The surface covered by this nanobody lay mostly on helices of the flagellar protein FliS from Desulfofervidus auxilii, where hydrophobic side chains sit beside several basic ones. Every structure and outcome described here was computed, and no binding measurement backs any of them.

Target sequence: MLKVYRNVQIETADRLQIVILLYEGAIEFIKKAQDCIKNKDIPAKNLYVSKAQDIILTLNDTLNMKAGGEIAQNLRRLYLFMNRYLLECSFQNNEKKLERLIKMLKRLKEAWVAIRKPKLSPSA

Starting nanobody (VHH): EVQLVESGGGLVQTGDSLRLSCAASGSIPFPLGMAWFRQAPGKQRELVARVFFNGTTNYADFAKVRFTISRDTAKQTVYLQMSSLRPEDTAVYYCAVITVEEDYWGQGTQVTVSS

This is the structural model for those sequences.
Amino acid sequence: MLKVYRNVQIETADRLQIVILLYEGAIEFIKKAQDCIKNKDIPAKNLYVSKAQDIILTLNDTLNMKAGGEIAQNLRRLYLFMNRYLLECSFQNNEKKLERLIKMLKRLKEAWVAIRKPKLSPSA
Amino acid sequence: EVQLVESGGGLVQTGDSLRLSCAASGSIPFPLGMAWFRQAPGKQRELVARVFFNGTTNYADFAKVRFTISRDTAKQTVYLQMSSLRPEDTAVYYCAVITVEEDYWGQGTQVTVSS
């Protein structure tokens, strides 16, 4: 009984809110990495890139491949691309290219926000 | 290259129905959904309805009762069924494909509703 209720709650309200918060965190860390590149603070840049990568890996690990079908497969491919792209931008110390990644994450976040049903919104 | 072709617009009378269609072609990287927007003379472009990749739909308040968005995933086609049309629905209707990086837009189709 409790396991069934918990699984439904996790797949509907709490999971969507967690995903949105993860996108916000990744965007924040990438923006901090951009600032570090501009200030030529390479150790701090590497730290923030690592934190953003951990978030994208967490997003990838939380995909429900059993229930998600083609959408989950597409998101997994996208998260793998984002990690590779983030590493490439970090090696190049190219803060302008990081803006592409921020834009992609913002657009994904907005899609998840739009999909979340208002009357079942997760409690803060 | 992504190409969008709208059809189904025209001149109709108050109370009539119309069905708009929009076919997308080309390779669409990481699509998030498809949408209909409209722009009346002298006004800003506004969302009418959208359908996300998971089938979830989202409607503007003016469209919730009278309009229905649907899609045929096999054909990469989105439809807008408009019912009980009114003169204030007169606008150019634009189809869009929403992706993770940018939106792709059609040229628009004119809908004119006479009194």

Residues are numbered sequentially along each chain, not by an antibody scheme, and every mutation was made in the binder. At the start, the binder's CDR1 rested on target L78, R107 and A111, and its CDR2 on target I71, A111, A114 and I115. CDR3 ran along the target from R100 to L108, making backbone hydrogen bonds and two salt bridges. The starting design served as the first running best.

Step 1 made D103->L in CDR3, and the variant ranked far lower. The aspartate had formed a salt bridge with target R107, which leucine cannot do. The variant could not be placed reliably on the target, so its contacts were unknown, but losing that charge pair was the likely cause.

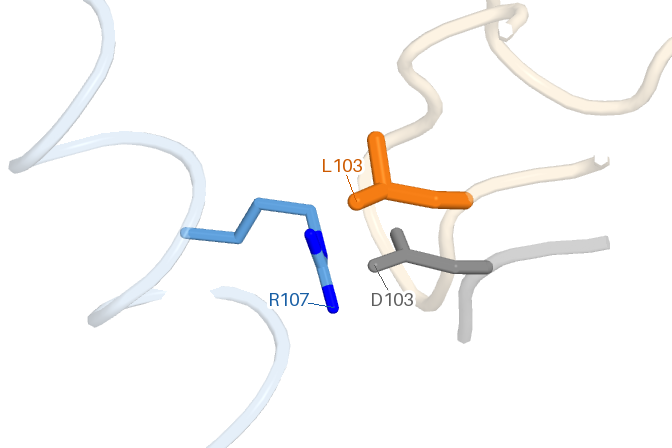
D103->L beside target R107, with the old side chain in gray, the new one in orange and target residues in blue. These views use one predicted model apiece and draw its polar contacts as dashes; some don't hold up in repeat predictions, and the text doesn't count them.

In step 2, N54->S in CDR2 left the design much less likely to bind, by the model. The asparagine had lain against target I115. Serine is also polar but shorter, and may have covered that residue poorly. With no dependable model of the complex, the size of the drop went unexplained.

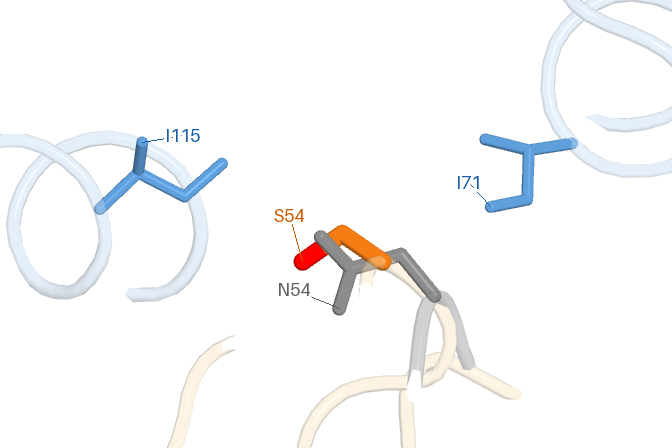
N54->S with target I71 and I115.

Step 3 combined L32->E in CDR1 with E101->Q in CDR3, and was far inferior by the score. The leucine had touched target R107 and A111, and the glutamate had paired with target R100. One mutation put a charge into a nonpolar contact and the other removed a charge from a salt bridge. Either could have hurt, and the binding position was too uncertain to say more.

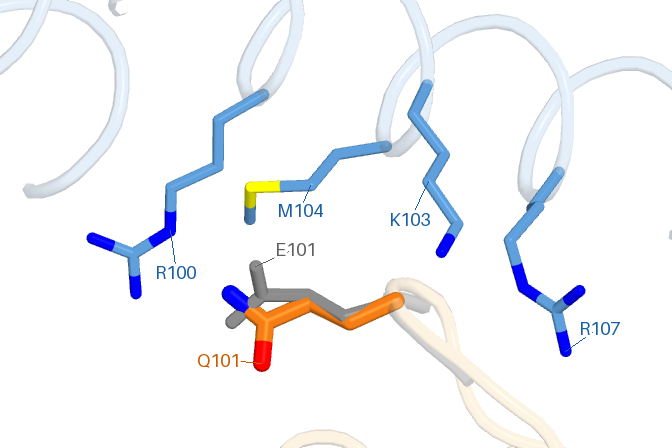
E101->Q with target R100, K103, M104 and R107, the variant overlaid on the earlier design's pose.

Step 4 introduced P29->F in CDR1, which was expected to give a stronger binder. The proline had made no consistent contact, whereas the phenylalanine reached target L78, F81 and M104. Covering this hydrophobic patch with an aromatic ring probably accounted for the gain, even though binder V100 lost its contact with L78. The variant became the running best.

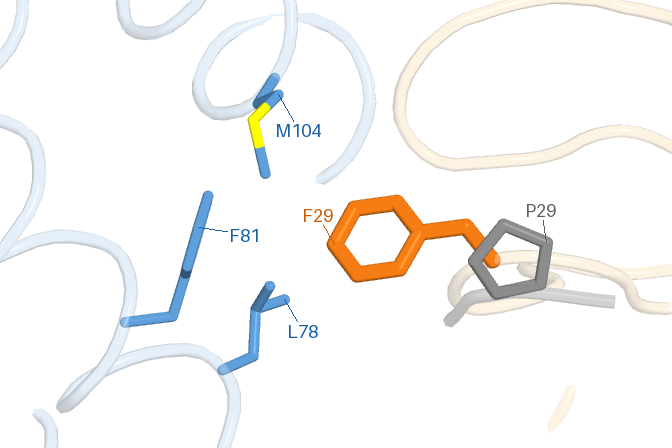
P29->F with target L78, F81 and M104.

With F52->W in CDR2 and V100->I in CDR3, step 5 ranked higher. Tryptophan met the same target residues as phenylalanine had, A111, A114 and I115, with a broader ring. Isoleucine kept the contact with target M104 and the backbone hydrogen bond to R107, and also reached L108. Both plausibly filled hydrophobic space better, though their contributions could not be separated. Both were carried forward.

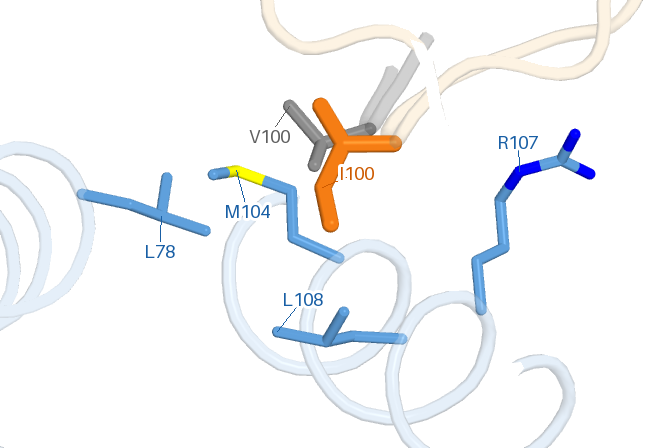
V100->I with target L78, M104, R107 and L108.

Step 6 brought W52->Y, F53->Y and E101->L, and the result was expected to be a far weaker binder. No trustworthy arrangement of the complex emerged. In the running best, the two CDR2 rings covered largely nonpolar surface, with F53 against target I71, L108, W112 and I115, where a hydroxyl might be costly to bury. Leucine also could not pair with target R100, so there were several possible causes.

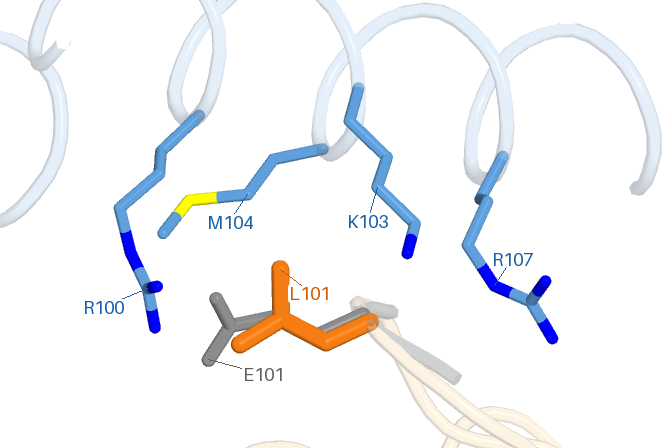
E101->L with target R100, K103, M104 and R107.

For step 7, I98->F in CDR3 left the ranking about level. Either side chain only grazed target R107, which suggested a position at the margin of the interface. Binder E102 gained a backbone hydrogen bond to R107 without evident benefit, and the mutation was not adopted.

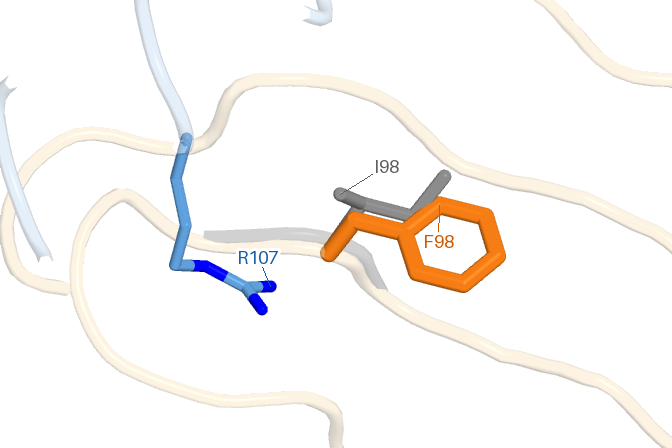
I98->F with target R107.

Step 8 changed three CDR2 residues, N54->R, T57->V and N58->Q, and ranked far lower. Arginine kept the contact with target I115 and added W112, while binder F53 gained A111. Positions 57 and 58 still only brushed the target, near its C-terminal tail. The contacts did not explain the drop, although a long, charged side chain may have suited the hydrophobic surroundings of position 54 poorly.

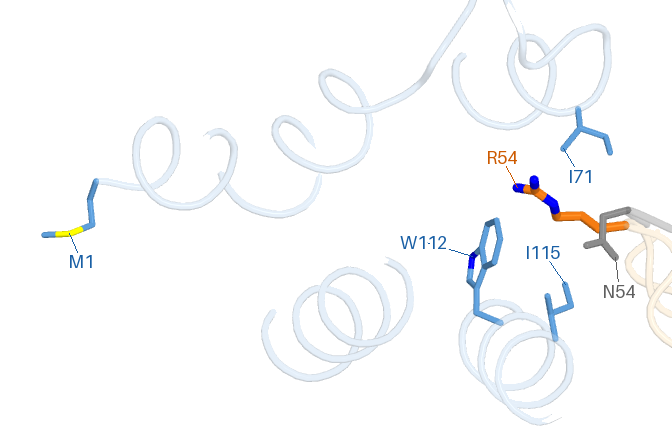
N54->R with target M1, I71, W112 and I115.

R50->K and F53->V, both in CDR2, made step 9 much less likely to bind, by the model. Position 50 had no regular contact either way. Valine lost the ring's contacts with target L108, W112 and I115 and only skimmed I71. Binder F29 also lost target F81, and L32 lost L108. A new hydrogen bond from binder N58 to the backbone of target A114 did not make up for this, and the smaller side chain at 53 seemed the likelier cause.

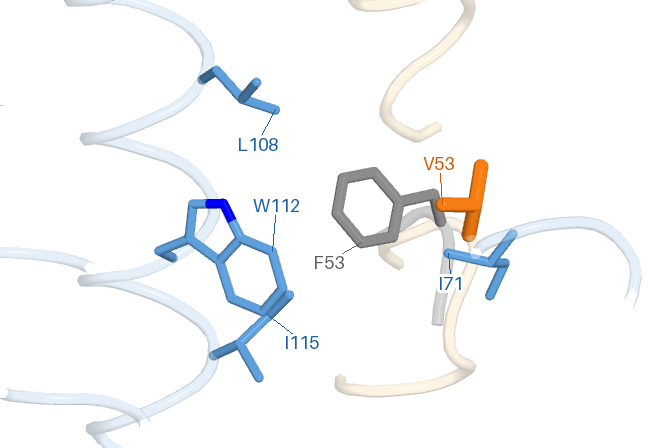
F53->V with target I71, L108, W112 and I115.

Step 10 joined P31->I in CDR1, N58->D in CDR2 and I98->F in CDR3, and was superior by the score. None made a substantial contact, though the aspartate lay near target K119, a plausibly favorable pairing of charges. Elsewhere, binder F29 regained target L78 and L32 regained A111, while E101 lost its close packing with R100 but kept the salt bridge. Replacing the proline may have let CDR1 settle better. I98->F had been neutral alone, and the other two were never isolated. All three entered the running best.

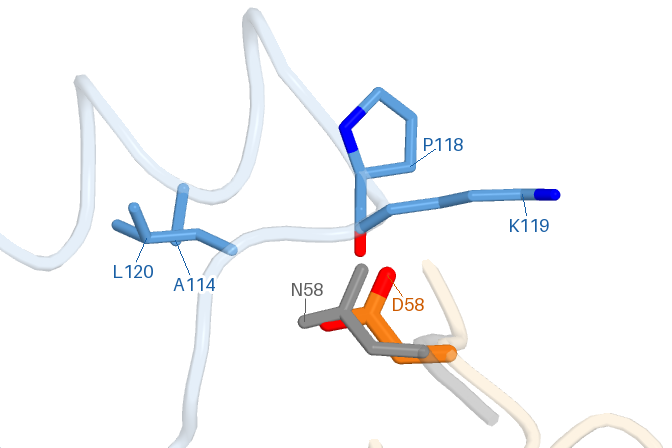
N58->D with target A114, P118, K119 and L120.

Step 11 applied L32->R, D58->N and T99->I, giving a design expected to be a much weaker binder. The leucine had lain against target R107, L108 and A111. Arginine gave up the last two, and although it paired with target E110 and hydrogen-bonded to the backbone of R107, it also brought its positive charge close to that of R107. N58 touched target L120, and I99 kept the backbone hydrogen bond to R107. Among other shifts, binder F29 lost target M104. Repulsion and poorer hydrophobic cover may together have outweighed the new bonds.

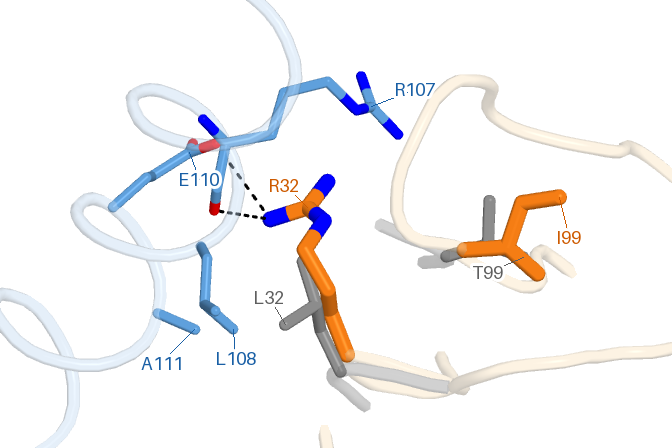
L32->R and T99->I with target R107, L108, E110 and A111.

In step 12, D58->E, F98->D and T99->Y ranked far lower. Glutamate lost the faint contact with target K119, D98 remained at the fringe of R107, and Y99 preserved the backbone hydrogen bond. Binder F29 again came away from target M104. These modest differences did not clearly account for so large a fall.

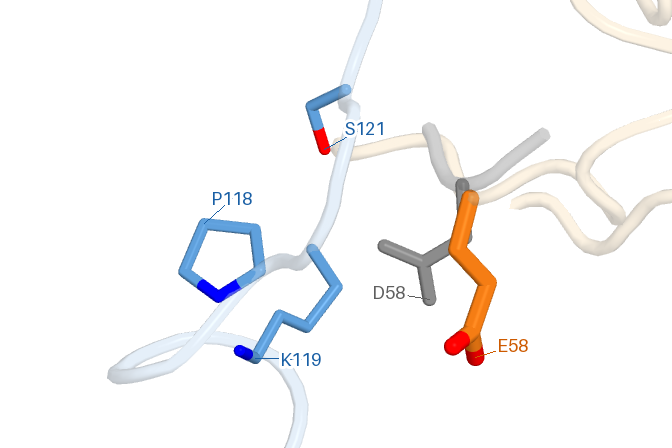
D58->E with target P118, K119 and S121.

Step 13 made E101->K alone and was inferior by the score. The backbone hydrogen bond to target K103 survived, but the salt bridge to R100 disappeared, as did the contact between binder F29 and target M104. Lysine put a positive charge beside an already basic stretch of helix. This was the clearest evidence that the position favored an acid, in keeping with the glutamine and leucine variants.

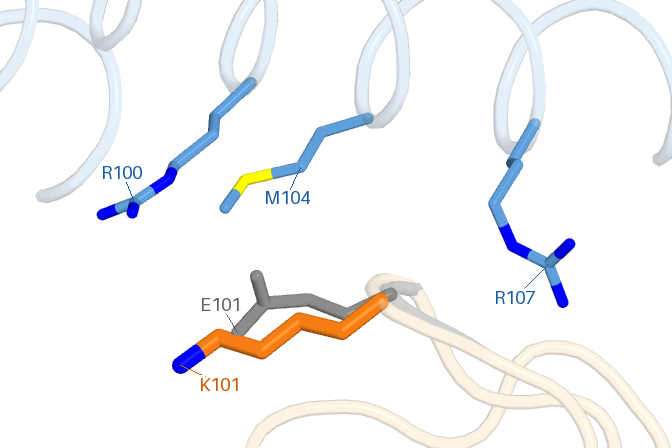
E101->K with target R100, M104 and R107.

With F98->L, step 14 was about as likely to bind as the running best, by the model. Leucine, like phenylalanine, made only glancing contact with target R107, and binder L32 lost target A111 at no apparent cost. The position seemed to accept several hydrophobic residues, and F98 stayed.

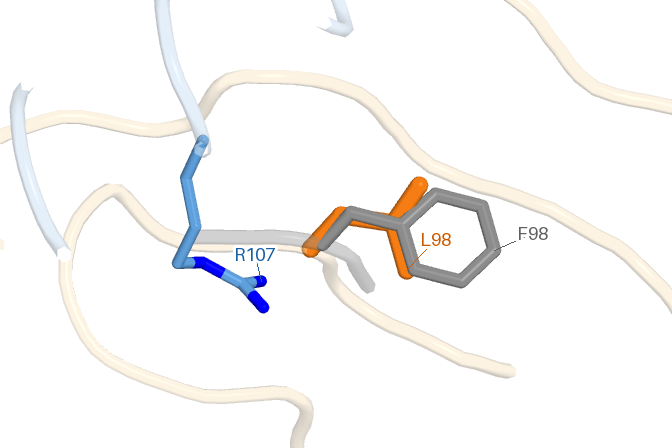
F98->L with target R107.

Step 15 paired F29->L with F53->G, and the variant was expected to be a weaker binder. Leucine still touched target L78 and F81 but no longer M104. Glycine left only a trace of contact with target I71 and none with L108, W112 or I115. Binder F30 picked up I71, and framework residue T73 formed a hydrogen bond to target E70, but these apparently could not replace the two rings.

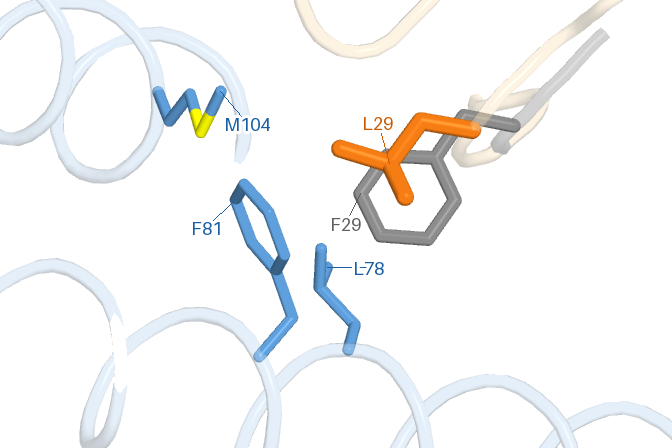
F29->L with target L78, F81 and M104.

In step 16, E102->Q in CDR3 made no real difference to the score. Both residues lay just within reach of target R107. Unlike its neighbors E101 and D103, this acid formed no salt bridge, which probably explained why its charge was dispensable. The running best was unchanged.

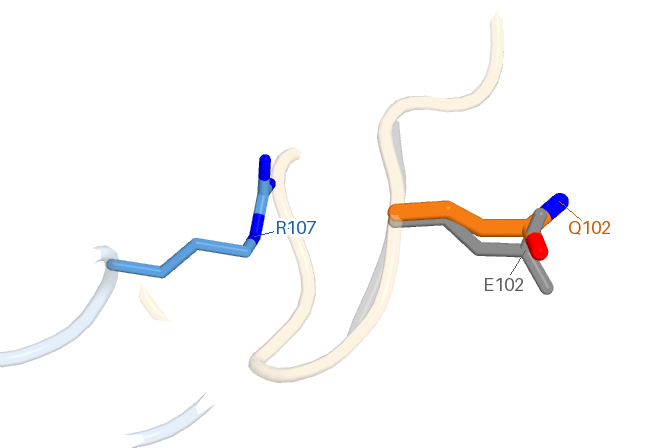
E102->Q with target R107.

Step 17 tried W52->F, F53->I and D58->F in CDR2, and ranked lower. F52 traded target A111 for P118, while I53 touched A111 and W112 but lost I71, L108 and I115. F58 lay against target P118 and L120, and binder framework residues F37, R45 and L47 engaged the tail from L120 to P122. Added contact with this probably flexible tail seemed a poor exchange for a close fit against the helices.

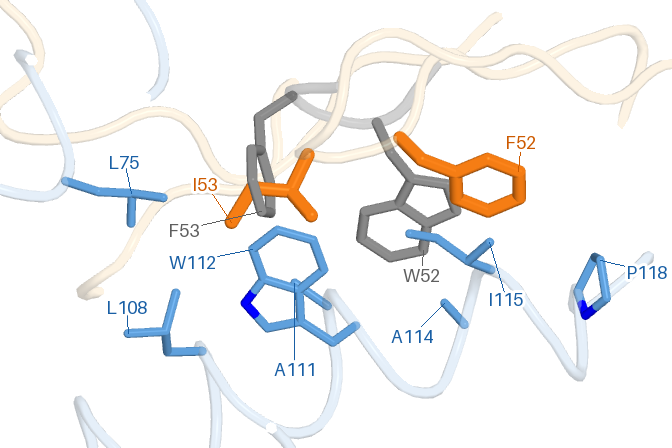
F53->I and W52->F with target L75, L108, A111, W112, A114, I115 and P118.

Step 18, I100->F, was far inferior by the score. The ring kept the contacts with target L78 and M104 and the backbone hydrogen bond to R107, but lost L108. Binder F29 lost target M104, and L32 lost A111 as F53 gained it. A site that had accommodated valine and isoleucine was probably too tight for phenylalanine, which may have displaced the neighboring CDR1 residues.

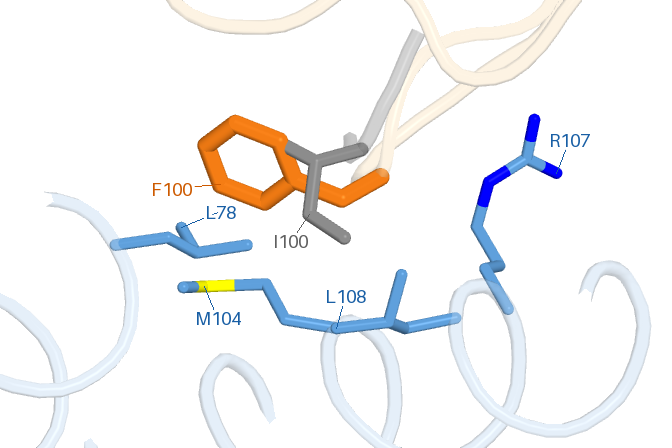
I100->F with target L78, M104, R107 and L108.

Step 19 made T99->W, leaving the design less likely to bind, by the model. The backbone hydrogen bond to target R107 persisted, but the large ring added no contact, and binder F29 lost both target F81 and M104. The isoleucine and tyrosine variants had also loosened F29, so extra bulk at 99 may have disturbed how CDR3 and CDR1 sat together.

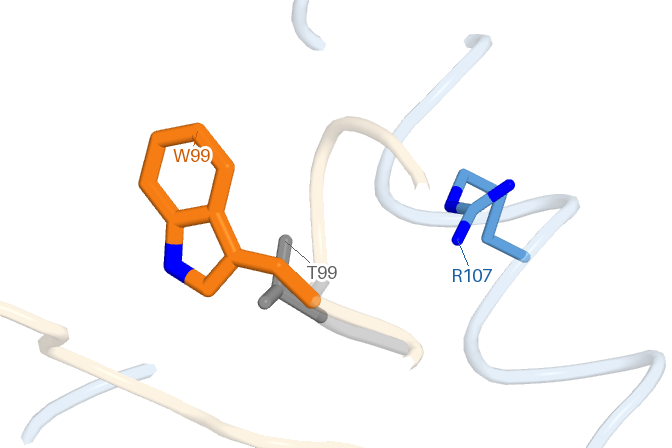
T99->W with target R107.

The best design overall was the one from step 10, carrying P29->F, P31->I, F52->W, N58->D, I98->F and V100->I. It ranked far higher than the start, and its interface was predicted with confidence.

Final sequence: EVQLVESGGGLVQTGDSLRLSCAASGSIFFILGMAWFRQAPGKQRELVARVWFNGTTDYADFAKVRFTISRDTAKQTVYLQMSSLRPEDTAVYYCAVFTIEEDYWGQGTQVTVSS

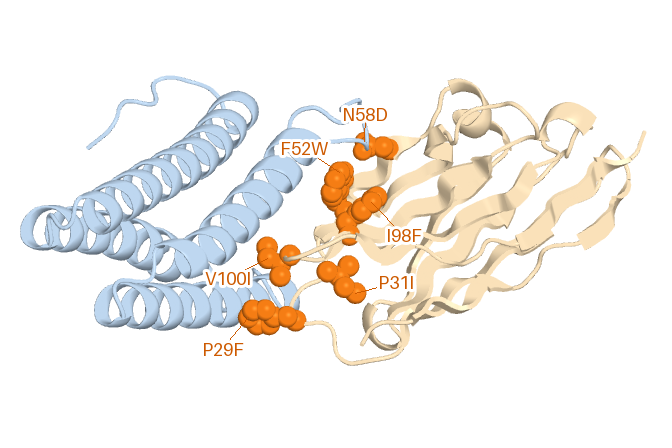
The whole final complex, with the target in pale blue, the binder in pale orange and side chains that differ from the start as orange spheres.

For this target, the predictions favored hydrophobic cover of the helices, with acids paired to the nearby arginines. In CDR1, that meant an aromatic residue at 29 spanning target L78, F81 and M104, supported by F30 on target N74, L75 and L78, and a nonpolar L32 against target R107, L108 and A111. In CDR2, it meant large rings, with W52 over target A111, A114 and I115 and F53 among target I71, L108, W112 and I115, while N54 and T56 lay against I115. CDR3 did best with a small threonine at 99 and a branched aliphatic residue at 100, both hydrogen-bonded through the backbone to target R107. Its E101 and D103 formed the salt bridges to target R100 and R107.

Binder position 98 tolerated different hydrophobic residues, and 102 did not need its charge. The predictions disfavored replacing D103, E101 or N54 with the residues tried, and adding bulk at 99 or an aromatic ring at 100. Charge at 32 and smaller side chains at 53 also looked unfavorable, though these were tested only alongside other mutations. Extra contacts with the target's tail brought no predicted gain when the fit to the helices suffered, and every variant seen to lose the contact between binder position 29 and target M104 ranked lower.